# A minibinder for a MarR family regulator

The target was a MarR family DNA-binding transcriptional regulator from Alphaproteobacteria.

Target sequence: MSTNGTRSPRTGLVMVDSQALRLSQAIARYQTRQVVWLIEGLAARGFADLTPAHVAFVSVLDCDDNFASEVARRLNLSRQAVHKTVRELSALGYIETLENKAKRNSRIIQITEHGEELIAQARQMYAELDREMQAKLGASEIDKIIAFLDEEKEEQG

Starting binder sequence: SKLEKFLRFVKQFLLEILEFIKSLIKLTKELKEKKKELKEAKKSGDKKKTKETQKEIAEIKEDIKDSKEDLQNSIAELIQEILDFIKSQ

The predicted pose of the binder on its target:
Amino acid sequence: MSTNGTRSPRTGLVMVDSQALRLSQAIARYQTRQVVWLIEGLAARGFADLTPAHVAFVSVLDCDDNFASEVARRLNLSRQAVHKTVRELSALGYIETLENKAKRNSRIIQITEHGEELIAQARQMYAELDREMQAKLGASEIDKIIAFLDEEKEEQG
Amino acid sequence: SKLEKFLRFVKQFLLEILEFIKSLIKLTKELKEKKKELKEAKKSGDKKKTKETQKEIAEIKEDIKDSKEDLQNSIAELIQEILDFIKSQ
């Protein structure tokens, strides 16, 4: 267990150990494993050919109208990346697009019935994960973690 | 089937290409109309209207540029998808 960090023999700089850094790295690794777990589980349920980009894209869609420009902003995607992902998800049958008559050069994204089935299965998988996590950590500890992470999202730029 | 998946992708490319063409036609018409508005605003000496119309023209030109790029990219990607399908046969 290191509380001081590691000193670089070349520069003399101290590479400080940090629980916050370890947590950040652990969250990143966990998120990566979770996306793979979700894609594989959805494929087993008949929703094949999904990619991490598809998962990220669908995860920010609402059940109502979604504006392509806002999805691009939320995911930090180029216009071309949004067009590609929309085309792929449309070809798979999970979304469709409509002309936005209120704003020039804008598209509305809607989730199809088949896309709602995909989301419902994804939610079932998360409900199964909830039971496992609650058994290991306890529901109140999970809520504390969520509350802590959500505090870091407020309006700090 | 493999052919059915291919045809679904081609359909989506064609719908996308048609939407970009429709957008370009609409934007070009709007650009022409706004350029007429600019001439009128300059003629009347309305500096506020002139500035606002210039800004709108710049936005339309940028939208036209974006639609041309999207059209070109969609056509190129469709061609590549067709070549990949032929190669896989």

The structures and binding effects described here, however plausible, were computed rather than measured.

## F to L at position 9

The predicted affinity improved with F to L at position 9. In the binder's first helix, F9 had rested against target A91, whereas L9 touched R87, E88 and A91. Binder Q12 also gained contact with R87. The smaller, branched side chain may have fitted this target helix more closely. This variant became the parent, the design on which further swaps were made.

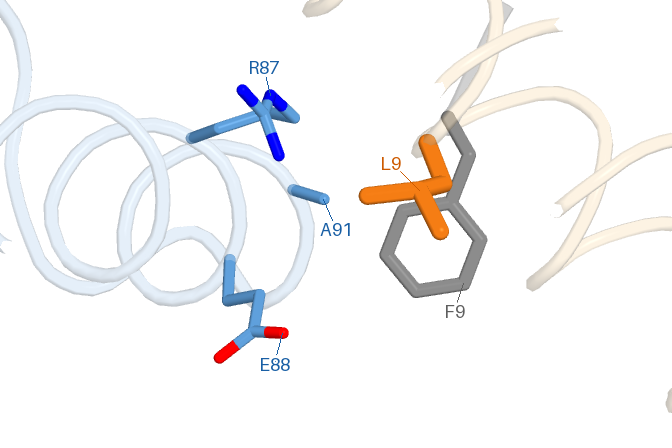
F to L at position 9 beside target R87, E88 and A91, with the old side chain gray, the new one orange and target residues blue. The close-ups each come from a single predicted structure, whose polar contacts are dashed; the text goes by what most predictions agree on, which may be fewer bonds.

## Q to E at position 12

With this swap, the modelled complex stayed about as stable as before. E12 lay against target R87, S90 and A91, just as Q12 had. The new charge made no salt bridge, and similar shape apparently sufficed. The parent was retained.

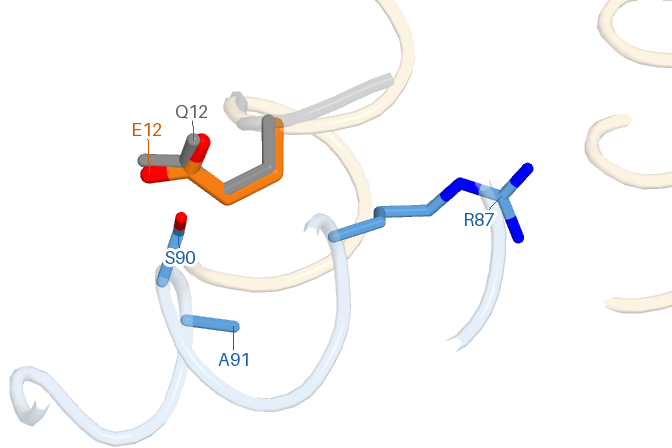
Q to E at position 12, with target R87, S90 and A91.

## F to Q at position 20, K to Y at 26, I to Y at 60

When these swaps entered the parent, predicted binding declined. Q20 only grazed target H83, against which F20 had packed. Y26 exchanged a marginal contact with target E99 for packing on R104, while Y60, in the second helix, lost its predecessor's light touch on R104. Binder S23 also lost its hydrogen bond to target N105, and binder E30 its salt bridge to R104. The new packing apparently could not offset these losses, and the variant was dropped.

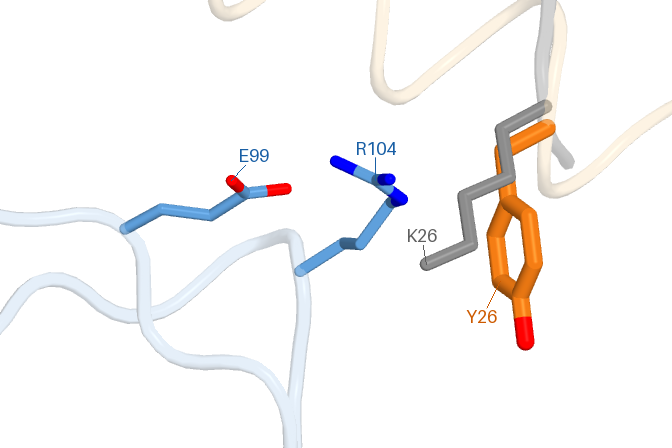
K to Y at position 26, with target E99 and R104.

## D to E at position 70

Given this swap, the binder was expected to bind far worse, and no reliable complex emerged. From the second helix, D70 had formed a salt bridge with target R79 while hydrogen bonding to and packing against H83. Glutamate kept the charge but added a methylene group, which suggested that this site required an exact reach. D70 stayed.

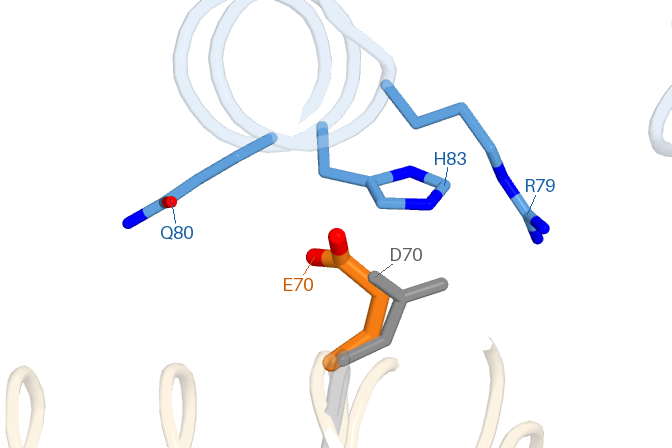
D to E at position 70, with target R79, Q80 and H83.

## F to T at position 13, F to R at 20

These swaps likely made a far looser binder, whose placement was uncertain. F13 had packed against target R87, and F20 against H83. Threonine offered less nonpolar surface, and arginine brought positive charge toward an already basic helix. Either could have been responsible, and neither was kept.

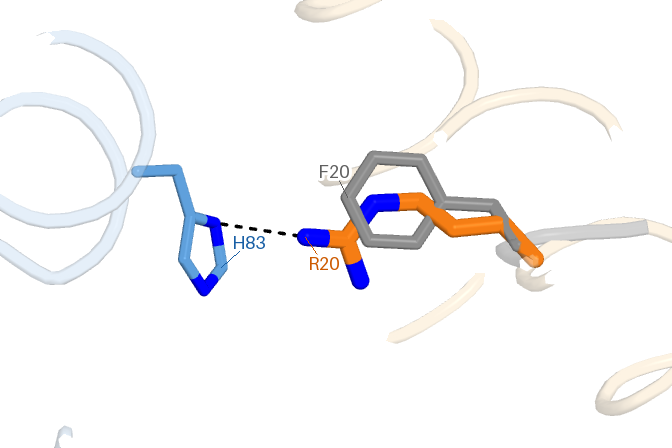
F to R at position 20, with target H83.

## D to Q at position 66, N to Y at 73

The predicted affinity was essentially unaltered by this pair. Q66 still packed against target R79, with a hydrogen bond replacing the salt bridge of D66. Binder E69 lost its bridge to R79 too. Y73 touched target Q80, as N73 had. Either the lost charge pairs were dispensable here or the tyrosine compensated. The parent stood.

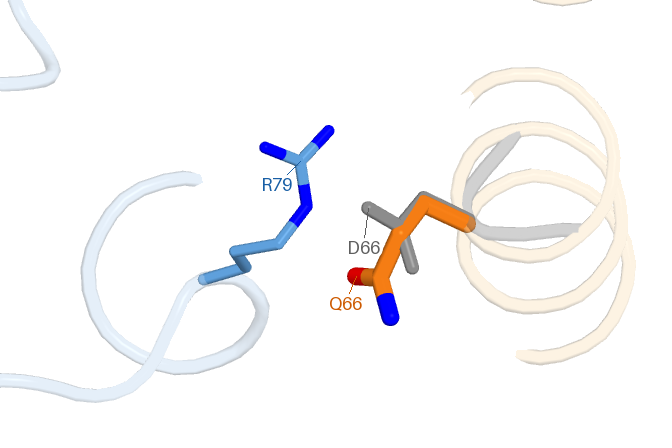
D to Q at position 66, with target R79.

## E to W at position 19, I to K at 21, E to D at 30

Owing to these swaps, the modelled complex strengthened greatly. E19 had made no lasting contact, but W19 spread against target E99, S106 and R107. Position 21 stayed clear of the target, and D30 preserved the salt bridge to target R104. Elsewhere, binder K22 paired with E99, and binder N73 left target Q80. The broad indole ring was the most plausible source of the gain, although it was never tested alone. All three swaps passed into the new parent.

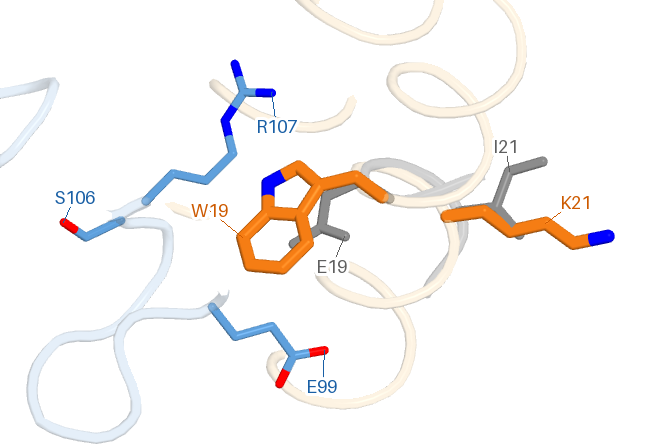
E to W at position 19 and I to K at 21, with target E99, S106 and R107.

## E to A at position 16, D to E at 30, E to K at 69

When these were introduced, predicted binding fell sharply, leaving no trustworthy structure. The original acids had paired with target R87, R104 and R79, respectively. Glutamate had already served at position 30, so suspicion fell on removing the charge at 16 and reversing it at 69. The variant was discarded.

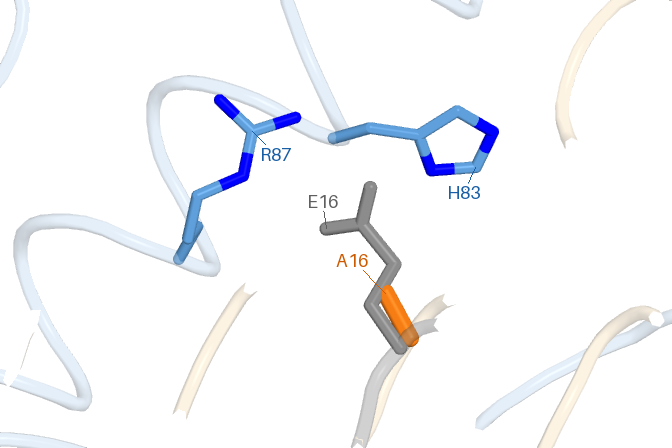
E to A at position 16, laid onto the earlier design's pose, with target H83 and R87.

## L to P at position 9, L to P at 27

Given these prolines, the binder was expected to bind far worse, and it could not be placed reliably. L9 had packed against target R87 and A91, and L27 against R104. Proline lacks a backbone amide hydrogen, so the swaps probably disrupted the first helix as well as its packing. Both leucines stayed.

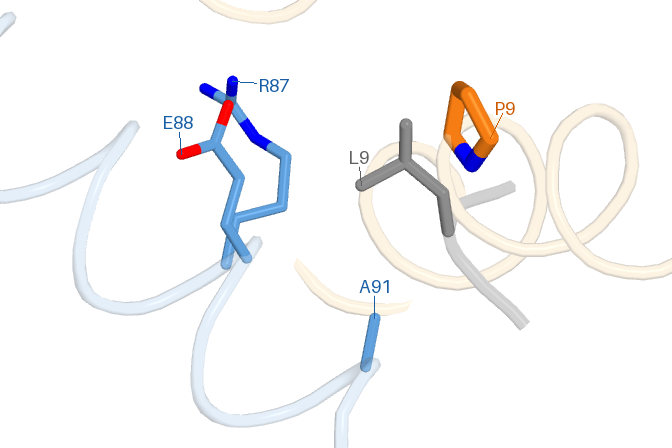
L to P at position 9, laid onto the earlier design's pose, with target R87, E88 and A91.

## Q to M at position 12, F to P at 20, S to I at 23

This combination likely made a much looser binder, with no dependable binding geometry. In the parent, Q12 met target R87, S90 and A91, F20 met H83, and S23 brushed N105. A proline in mid-helix was the likeliest cause, leaving the other swaps impossible to judge. None was kept.

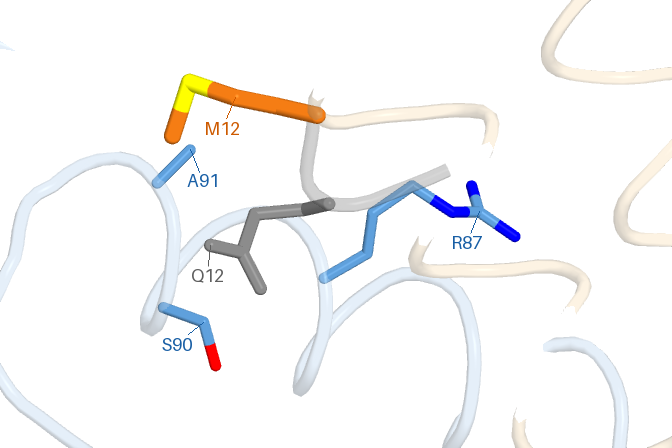
Q to M at position 12, laid onto the earlier design's pose, with target R87, S90 and A91.

## D to N at position 30

The predicted affinity was compromised by this swap. D30 had formed a salt bridge with target R104, whereas the similarly sized but neutral N30 held no lasting contact. Binder D63 took up a bridge to R104, apparently without making good the loss. The result pointed to a need for charge at position 30, and D30 stayed.

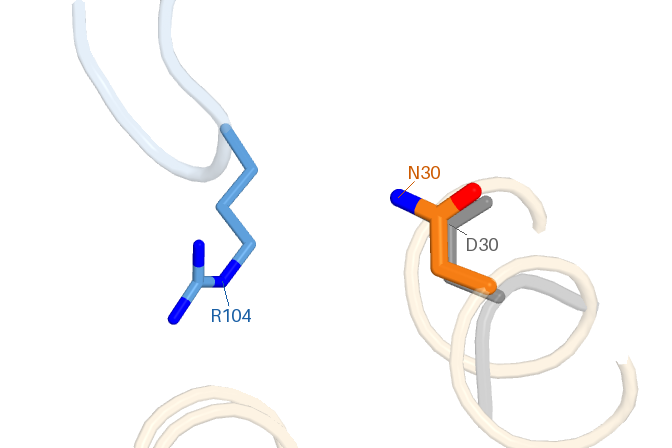
D to N at position 30, with target R104.

## F to M at position 13

With this swap, the modelled complex held about as well as before. M13 packed against target R87 as F13 had, and binder N73 regained target Q80. A sizeable nonpolar side chain seemed sufficient, aromatic or not. The parent was unchanged.

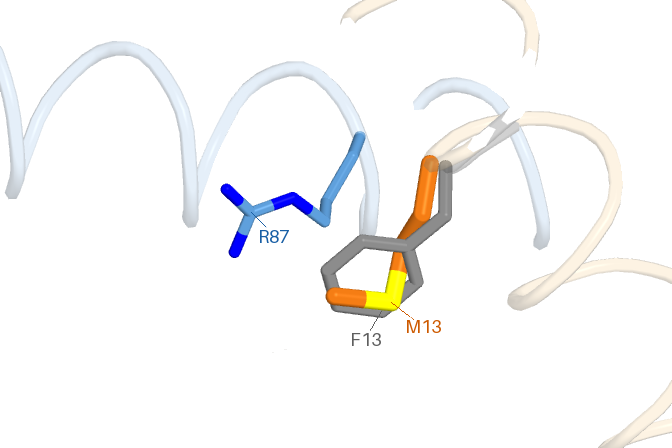
F to M at position 13, with target R87.

## K to R at position 22, D to S at 66, E to D at 77

When these swaps entered the parent, predicted binding declined steeply, and no credible complex was found. The original residues had made salt bridges with target E99, R79 and R87, respectively. Serine removed a charge and some packing surface, while the other swaps altered the geometry of charged groups. Their effects could not be separated, and all were dropped.

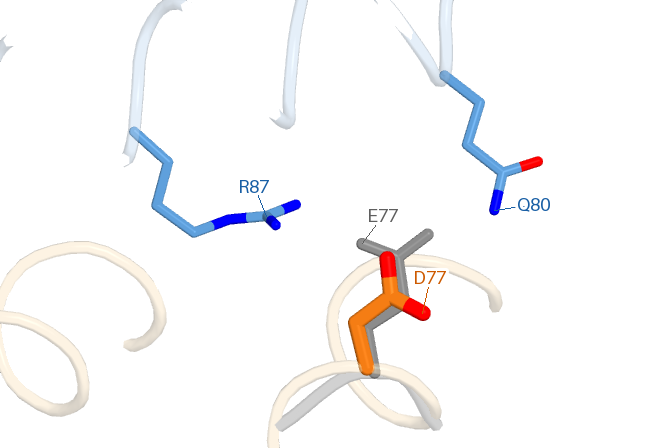
E to D at position 77, laid onto the earlier design's pose, with target Q80 and R87.

## R to Y at position 8

Given tyrosine here, the binder was expected to bind far worse. R8 had packed against target A91 and hydrogen bonded to its backbone, but Y8 scarcely reached it. The rigid ring presumably could not reproduce the bond made by the long, flexible arginine. R8 was retained.

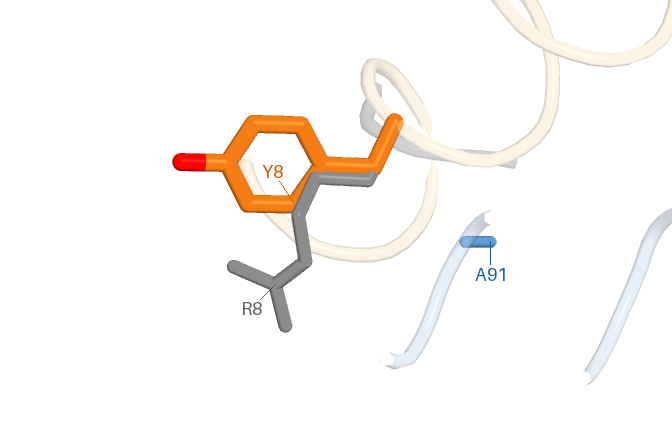
R to Y at position 8, with target A91.

## L to A at position 18, S to N at 67

These swaps likely made a tighter binder. Neither residue at position 18 engaged the target steadily, and N67 hydrogen bonded to target N105 as S67 had. Binder K34 came near target R104, normally an unfavorable pairing of like charges. The contacts therefore did not explain the gain. This variant became the parent.

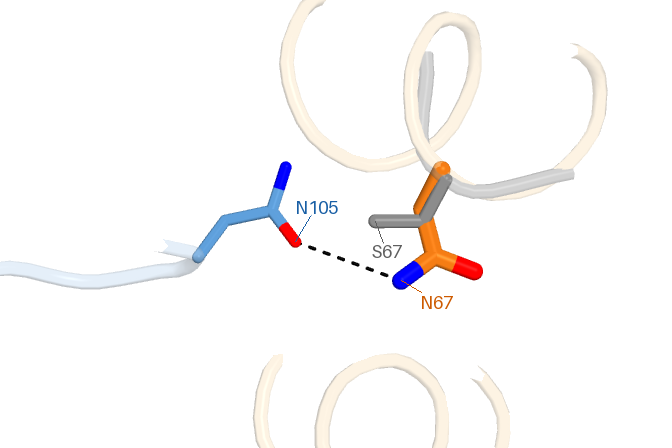
S to N at position 67, with target N105.

## Q to E at position 12, D to N at 66, S to A at 74

The predicted affinity was reduced by this trio. E12 kept the contacts with target R87, S90 and A91. N66 still packed against target R79 but traded a salt bridge for a hydrogen bond, and A74 lost the faint contact of S74 with R87. Binder E16 gained packing on R87, and binder K34 moved away from target R104, yet neither change rescued the variant. The parent stood.

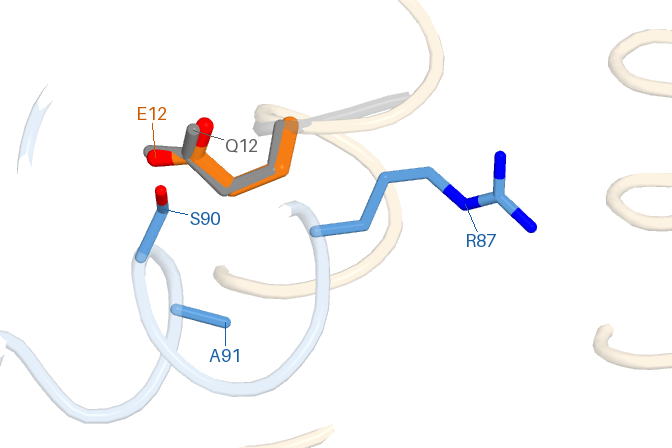
Q to E at position 12, with target R87, S90 and A91.

## Q to E at position 12, D to N at 66

Owing to this pair, the modelled complex weakened, so the previous decline had not required the swap at 74. E12 again kept its contacts, and N66 again hydrogen bonded to target R79 without a salt bridge. Binder D70 gained packing on R79, and binder K34 left target R104. E12 alone had been neutral in an earlier parent, which cast suspicion on N66. Lost charge was an incomplete explanation, however, since Q66 had been tolerated alongside Y73. Neither swap was kept.

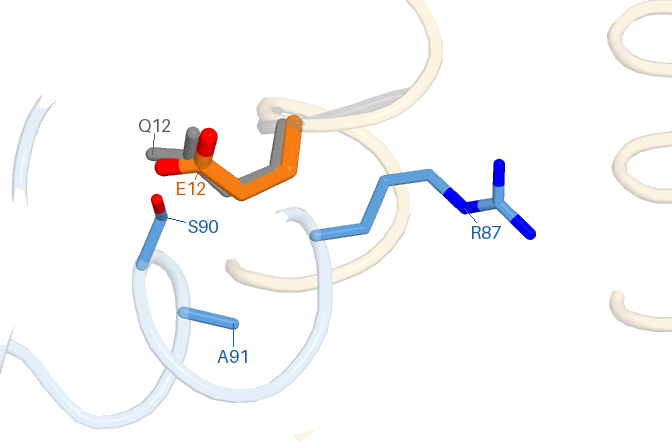
Q to E at position 12, with target R87, S90 and A91.

## The final design and what the predictions favored

The best design carried L9, A18, W19, K21, D30 and N67. Its interface was modelled with confidence, and it was predicted to bind far better than the starting design.

Final binder sequence: SKLEKFLRLVKQFLLEIAWFKKSLIKLTKDLKEKKKELKEAKKSGDKKKTKETQKEIAEIKEDIKDNKEDLQNSIAELIQEILDFIKSQ

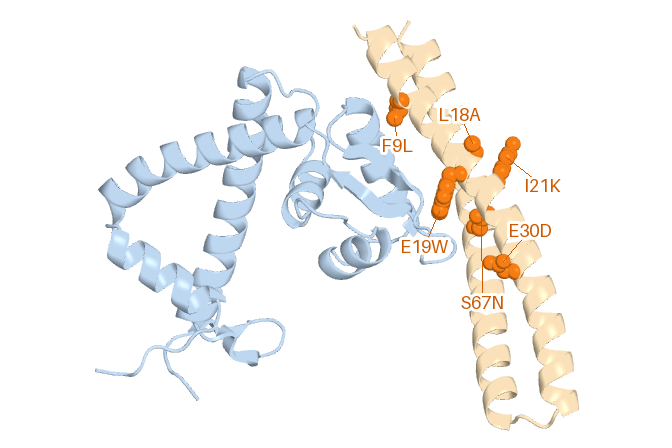
The final complex, with the target pale blue, the binder pale orange and side chains that differ from the start as orange spheres.

The predictions favored acidic binder residues facing the target's arginines: D30 at R104, E16 and E77 at R87, and D66, E69 and D70 at R79. Single swaps supported a negative charge at 30 and the short aspartate at 70, which also engaged target H83. The other acids were changed only in combinations.

Along the binder's first helix, the models favored R8 bonding to the backbone of target A91, leucine at 9, and phenylalanine or methionine at 13 against target R87. Position 12 accepted glutamine or, on its own, glutamate. F20 covered target H83, and every variant replacing it fared worse, though each carried other swaps. W19 against target N105, S106 and R107, and N67 bonding to N105, each arrived in a favorable combination.

The predictions argued against proline in the first helix, tyrosine at 8, a longer acid at 70, a neutral amide at 30, and changing several salt-bridging residues at once.